# A nanobody against the basic face of the ribonuclease P protein component

The nanobody covers a patch of the ribonuclease P protein component where strands lie beside helices. The surface is rich in arginine and lysine, whose side chains offer both a positive tip and a nonpolar stem.

Target sequence: MMRKRAEFLAARNGTRINGRTVRLEMRRRDPGEAGETPRVGFTVTRKIGGAVVRNRAKRRLREAVRLAAARDMRPLHDYVIISKPDVLTAPFSALCEDLRQVIARAHGRAARTGPEQTPGHRGQPSPKRSHG

Starting nanobody: EVQLVESGGGLVQPGGSLTLSCAASGFTFRIYAMAWYRQAPGKKRELVAGITDRGRTVYMDSVKGRFTISRDNAKNSVYLQMNSLRAEDTAVYYCAAGDGTDDWEEEFMDYWGQGTLVTVSS

Folding the sequences together gives this model.
Amino acid sequence: MMRKRAEFLAARNGTRINGRTVRLEMRRRDPGEAGETPRVGFTVTRKIGGAVVRNRAKRRLREAVRLAAARDMRPLHDYVIISKPDVLTAPFSALCEDLRQVIARAHGRAARTGPEQTPGHRGQPSPKRSHG
Amino acid sequence: EVQLVESGGGLVQPGGSLTLSCAASGFTFRIYAMAWYRQAPGKKRELVAGITDRGRTVYMDSVKGRFTISRDNAKNSVYLQMNSLRAEDTAVYYCAAGDGTDDWEEEFMDYWGQGTLVTVSS
Repeated sequence: MMRKRAEFLAARNGTRINGRTVRLEMRRRDPGEAGETPRVGFTVTRKIGGAVVRNRAKRRLREAVRLAAARDMRPLHDYVIISKPDVLTAPFSALCEDLRQVIARAHGRAARTGPEQTPGHRGQPSPKRSHG
Repeated sequence: EVQLVESGGGLVQPGGSLTLSCAASGFTFRIYAMAWYRQAPGKKRELVAGITDRGRTVYMDSVKGRFTISRDNAKNSVYLQMNSLRAEDTAVYYCAAGDGTDDWEEEFMDYWGQGTLVTVSS
């Protein structure tokens, strides 16, 4: 479980994927950083509700990761999962599927840039429709 | 069902003004960032202006000082006041909504309107 503010800040500069119920920020840890296992952090903003609501959202996300997404997480990677308002009302199965999809997309995007490639590749944004 | 409905587009002479409106429904408007994008024929869609849920604004350089974005949470509406219009402002203007971060890339906008045409010509 990620707890340090610096780890959250570092993930912001990594690979970012927009899902329906969550947003994912992912990075591979630098050589020399401690720990081999995947680390997972959760961000639930105050704008979705008060403390009771935010704690419920965080518990829901932890359970979805444990049951559905942890198997797709890789060594030496940090994953920050950021809630969207839909996280509170979406069916649990939809939350799980969204998590699996954003993790797969993050790894797919990172593989296109490769470990030897410079940060900030010159790829053009793909046009994307968002539907509710 | 989420809807963003733009209005206020039309034909205007150079130097003229228009106000675009976007009425939102089907989501909690006050916690979303809102934006106006535009797309001219043959060009990529680009951010014109954005306003966060807290009221912070951003503008593309070419419209600073001429365009003003605002929101009214009581009416679930976002507006774009366009002054001193130029021919290069001709485009379809789209209202968009995102999760309230300062990430104005199209990928991070969750909802889009159908667009309203603004034509600036003599």

The target's strands present R16, N18 and R23, with K47, K84 and P85 nearby. The binder's CDR3 spans most of this patch, while CDR1 rests on P85. All structures and outcomes here are computed, not measured, with the effect of each change inferred from a model's assessment of the interface. Each mutant is made from and compared with the reference, the best design so far, which at first is the starting nanobody.

## The CDR3 loop and the CDR1 edge

The first mutant is T101->V + F108->T. Binder T101 only grazes target K47, whereas F108 lies against target R16, N18 and R23. The predicted verdict is strongly destabilizing for binding. The model finds no reliable placement for the mutant. Loss of the broad phenyl ring is a plausible cause, although the two mutations are not separated.

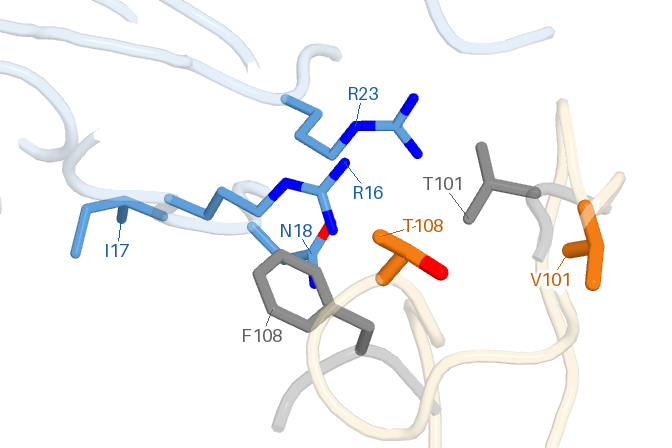
T101->V + F108->T near target R16, N18 and R23, with old side chains in gray, new ones in orange and target residues in blue. In every panel, a dashed line is a polar contact in that particular model; the text goes by what most predictions agree on, which may be fewer bonds.

Y32->W enlarges the CDR1 ring that rests on target P85. Against the reference, the computed binding outcome is a large loss. No dependable complex emerges, so the indole may be hard to accommodate in these surroundings.

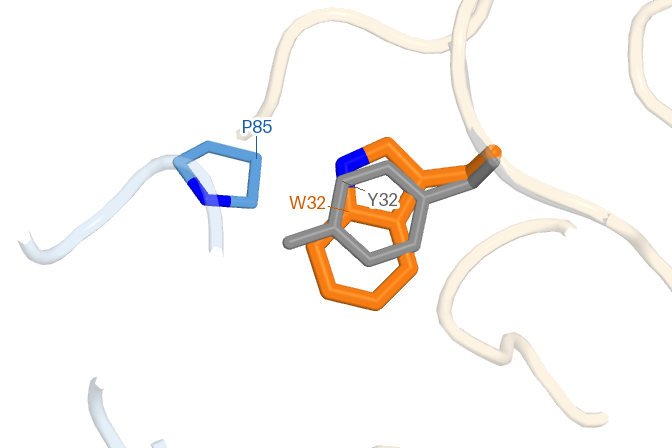
Y32->W beside target P85.

Y32->I + D103->K replaces the same ring and reverses the charge of an aspartate paired with target R16. The model predicts severely impaired binding. The mutant has no clear docking position. Lysine could be repelled by R16, and isoleucine could cover P85 poorly; either might suffice.

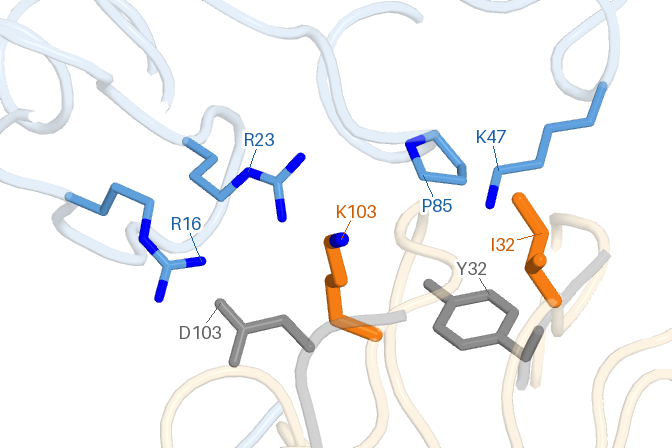
Y32->I + D103->K with target R16, R23, K47 and P85.

I31->T + D103->E makes a second binder contact with target P85 more polar and lengthens the acid facing target R16. With this pair in the binder, predicted affinity falls steeply. The complex is too uncertain to show new contacts. Keeping the charge evidently does not protect this mutant, but neither mutation can be blamed alone.

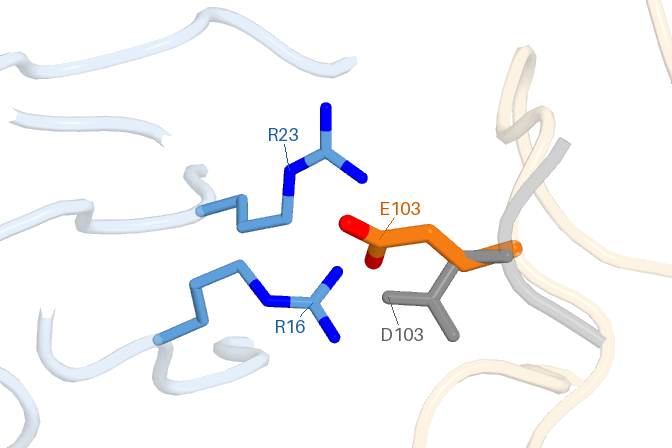
The D103->E mutation with target R16 and R23.

T101->D puts an acid in place of the threonine that brushes target K47. Benchmarked against the reference, the mutant ranks higher for predicted binding and becomes the new reference. The binder shifts, yet D101 makes no persistent contact with the target. Direct contacts therefore do not explain the gain, which may reflect longer-range attraction to the basic surface.

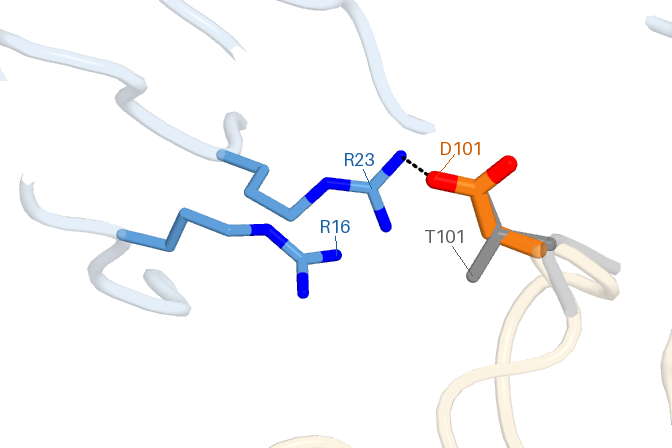
T101->D with target R16 and R23.

## Around the target's K47 and P85

I31->G removes a side chain that now lies against both K47 and P85 of the target. The modelled verdict is sharply destabilizing for binding. The binder loses its defined placement, perhaps because glycine offers no packing surface and loosens CDR1.

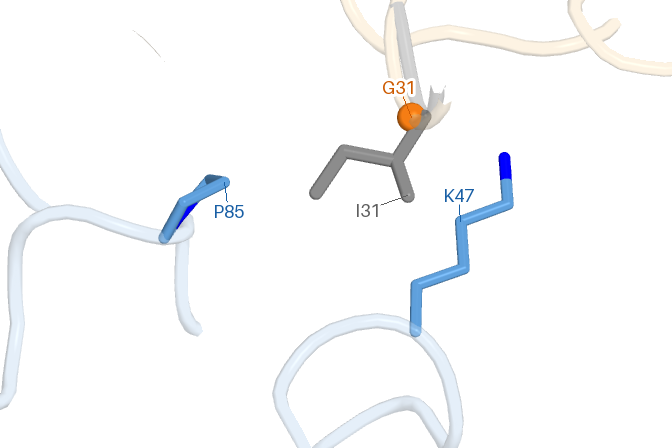
I31->G beside target K47 and P85.

Y32->D + M109->L exchanges the ring on target P85 for an acid and alters a methionine that just reaches target N18. Relative to the reference, the predicted outcome is a heavy loss of binding. No trustworthy arrangement results. A carboxylate is a poor partner for proline's nonpolar ring, though the leucine may also contribute.

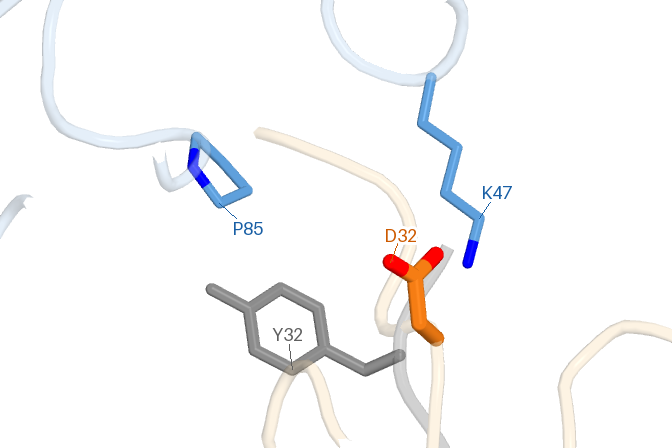
The Y32->D mutation near target K47 and P85.

Y32->W again replaces the tyrosine on target P85, this time in a binder carrying D101. The model reports greatly impaired binding. It cannot place the mutant with confidence, which suggests that the acid at 101 does not help the larger ring fit.

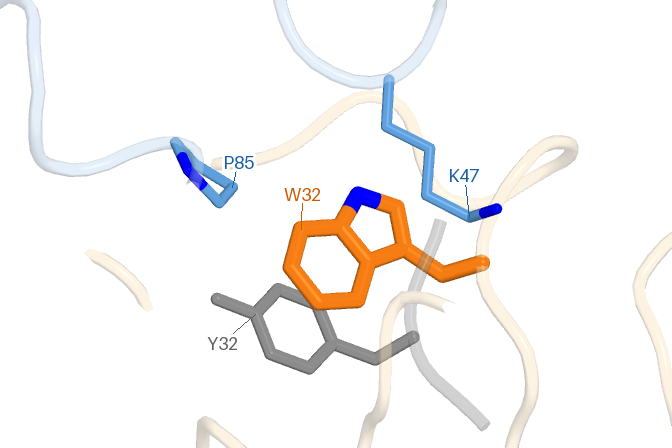
Y32->W with target K47 and P85.

## CDR3 across the basic surface

D99->G deletes the binder side chain that forms a salt bridge with target R23. When glycine goes in, expected affinity drops sharply. The bound geometry becomes uncertain. Position 99 may need a side chain to engage the target, to restrain the loop, or both.

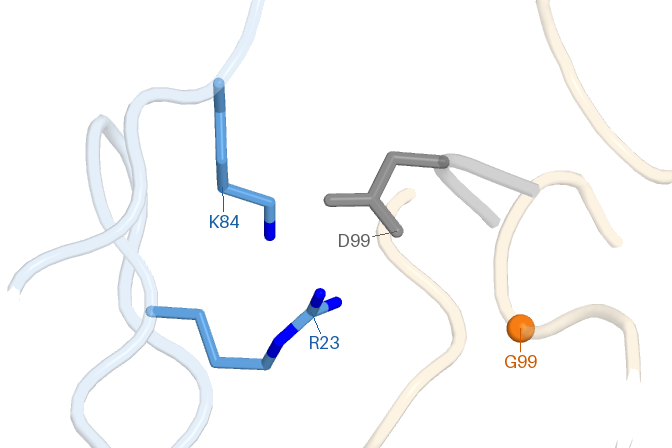
D99->G with target R23 and K84.

D101->E lengthens an acid that has no lasting partner on the target. Set against the reference, the mutant ranks about equally for predicted binding, and D101 is kept. The binder moves, E101 grazes target K47, and the bridge from binder D99 to target R23 disappears. The similar standing of the two acids suggests that charge matters more than reach at 101.

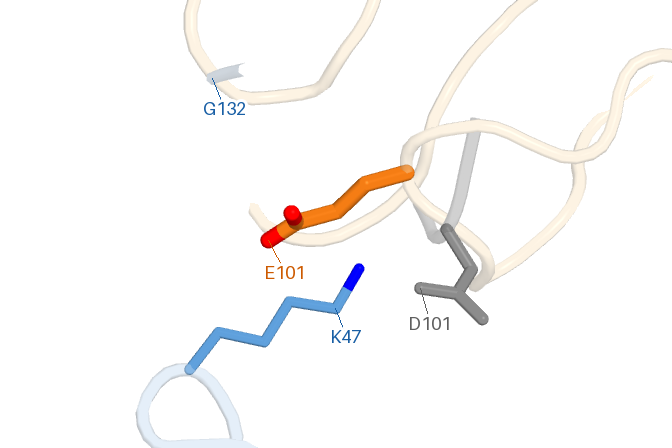
D101->E with target K47 and G132.

E107->R reverses the charge of a residue that has a salt bridge to target R109 and a backbone hydrogen bond to target N18. The computed verdict is strongly destabilizing for binding. No well-defined complex remains. The likely reason is that an attractive pair gives way to two opposed arginines.

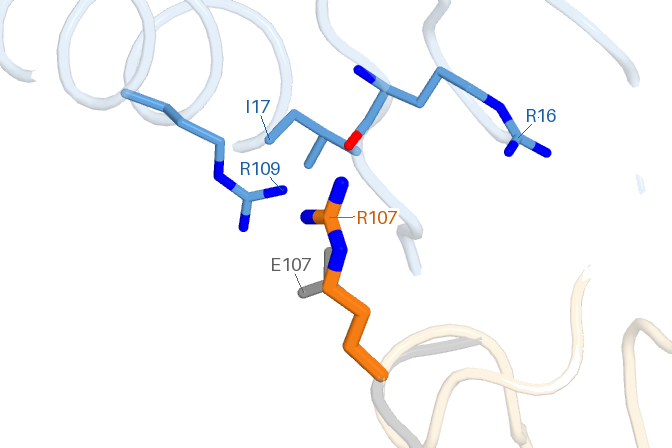
E107->R with target R16, I17 and R109.

F108->I substitutes a branched aliphatic group for the ring covering target R16, N18 and R23. With the reference as the point of comparison, the predicted binding outcome is a major loss. The model cannot settle on an orientation. Hydrophobicity alone seems insufficient, since a flat aromatic face can lie along arginine and amide groups in a way that isoleucine cannot.

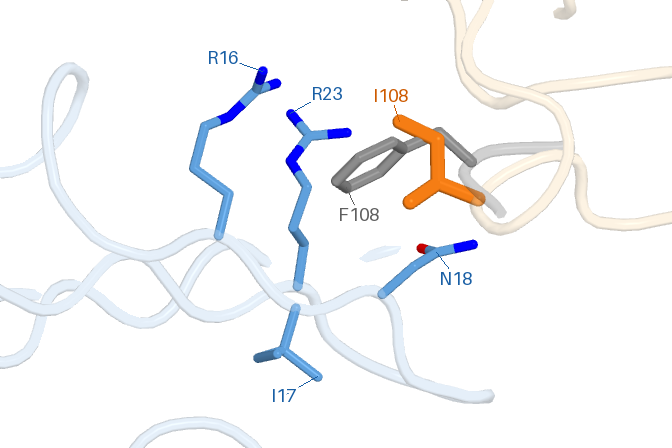
F108->I with target R16, I17, N18 and R23.

G100->Y adds a ring where the binder has no consistent target contact. The model predicts impaired binding. Y100 does lie against target K47, but the binder is repositioned. The added contact may not repay the cost of fitting bulk into a loop that uses glycine's flexibility.

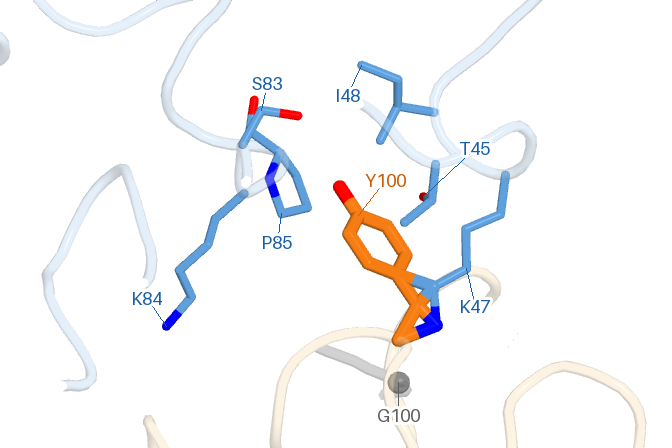
G100->Y with target K47, I48, K84 and P85.

D103->Y gives up the salt bridge to target R16 for an aromatic side chain. With tyrosine in the binder, predicted affinity rises, and this mutant, which retains D101, becomes the reference. Y103 lies against target R16 and R23 and hydrogen-bonds to target E25. As the binder resettles, its D99 gains a salt bridge to target K84 and its F108 reaches target I17. Tyrosine probably suits this mixed site because its ring can cover the arginines while its hydroxyl serves the neighbouring acid.

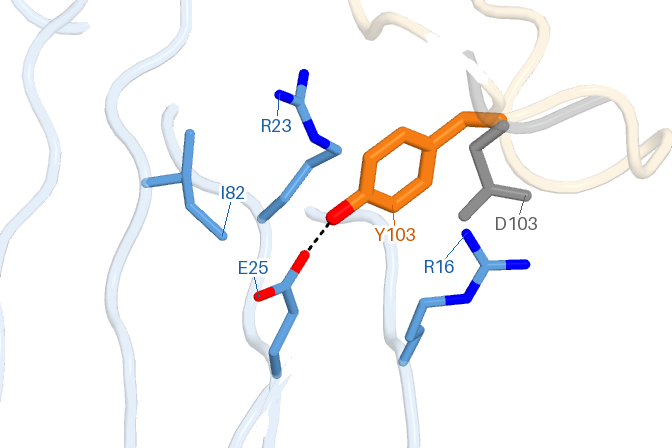
D103->Y with target R16, R23, E25 and I82.

## Beside the target's R16 and N18

F108->K + Y111->F replaces the ring now touching target R16, I17, N18 and R23, and removes the hydroxyl from a tyrosine with no regular target contact. Compared with the reference, the mutant ranks far lower for predicted binding. Its position on the target is unresolved. A lysine among arginines is the likelier cause, in keeping with the other replacements of F108, but Y111->F is not tested alone.

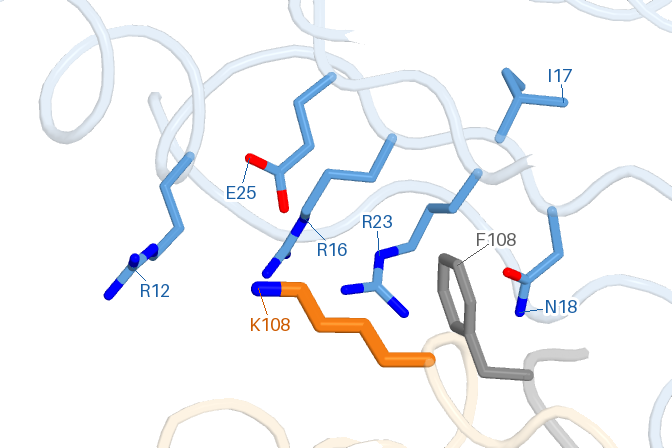
The F108->K mutation with target R16, I17, N18 and R23.

D110->K changes an acid that hydrogen-bonds to target N18 and pairs with target K84. The predicted verdict is severely destabilizing for binding. No reliable interface forms in the model. Lysine presumably forfeits the carboxylate's interactions and brings a like charge close to K84.

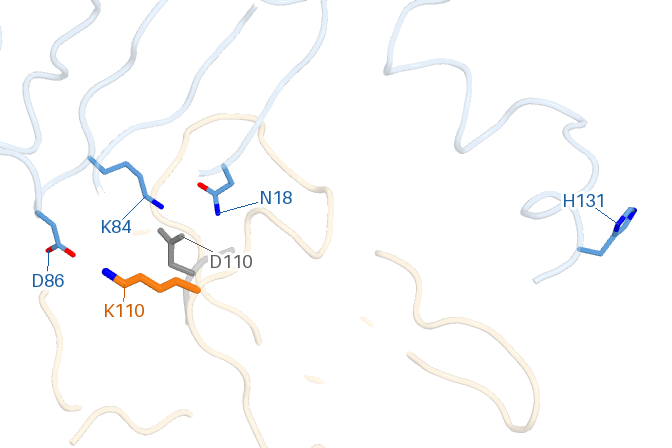
D110->K with target N18, K84 and D86.

D102->R alters a residue linked to target R16 by a backbone hydrogen bond. The computed binding outcome, against the reference, is a large loss. The mutant lacks a convincing bound position. The backbone contact alone does not explain this, but a bulky cation may be repelled by the surface or may distort the loop.

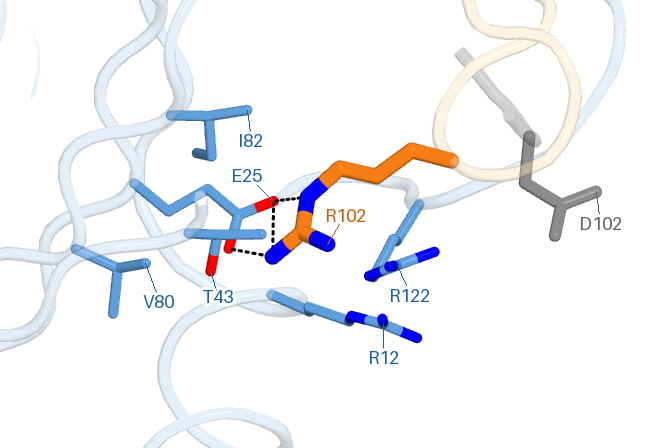
D102->R with target R12, E25 and I82.

## Where CDR1 and CDR3 meet

Y32->W + D99->W changes two binder residues that both rest on target P85. In this reference, D99 also forms salt bridges with target R23 and K84, lies against K84, and has a backbone hydrogen bond to target K47. The model predicts improved binding, and both mutations are carried forward.

W32 stays on P85. W99 spreads across target K47, I48, K84 and P85, hydrogen-bonds to the main chain of target S83, and makes a backbone hydrogen bond to target R23. The binder shifts, so that its Y103 gains a hydrogen bond to R23 and its I31 leaves P85. Broad indole packing plausibly outweighs the lost salt bridges. Because Y32->W fares badly alone in earlier references, its acceptance here may depend on W99, Y103 or both. D99->W is never tested alone, so the gain belongs to the pair.

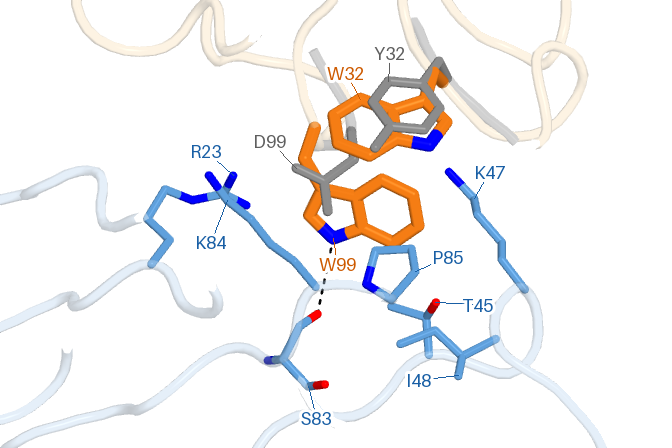
Y32->W + D99->W with target R23, K47, I48, S83, K84 and P85.

## The interface as a whole

The best design overall carries Y32->W + D99->W + T101->D + D103->Y. It ranks far above the starting nanobody for predicted binding, and its interface is modelled with confidence.

Final nanobody: EVQLVESGGGLVQPGGSLTLSCAASGFTFRIWAMAWYRQAPGKKRELVAGITDRGRTVYMDSVKGRFTISRDNAKNSVYLQMNSLRAEDTAVYYCAAGWGDDYWEEEFMDYWGQGTLVTVSS

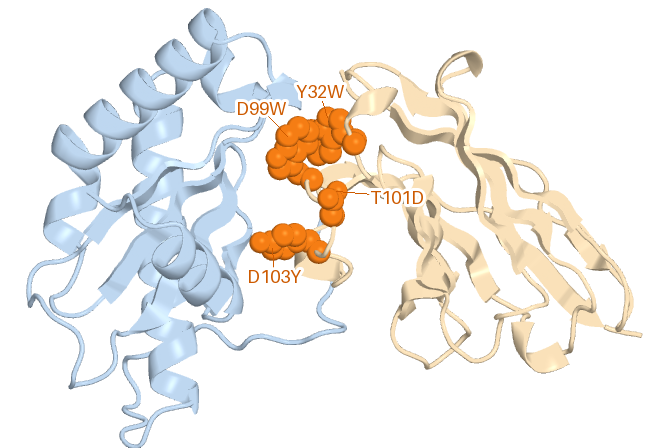
The final complex, with the target in pale blue, the binder in pale orange and side chains that differ from the start as orange spheres.

The predictions favor a binder that lays aromatic rings on this basic surface and surrounds them with acids. Binder Y103 and F108 cover the target's R16 and R23, while W99 covers the stretch from target K47 and I48 to K84 and P85. In CDR1, they favor a nonpolar side chain at 31 and a ring at 32, with tryptophan accepted there only in the design that also has W99 and Y103.

Binder E107 and D110 are best left acidic, to pair with target R109 and K84, and D53 in CDR2 makes a similar pair with target K47. The predictions also favor aspartate at 102, either acid at 101, and glycine over tyrosine at 100. They count against new positive charges in CDR3, glycine at 31 or 99, and loss of the ring at 108. A salt bridge appears worth giving up where its replacement brings both broad packing and a hydrogen bond.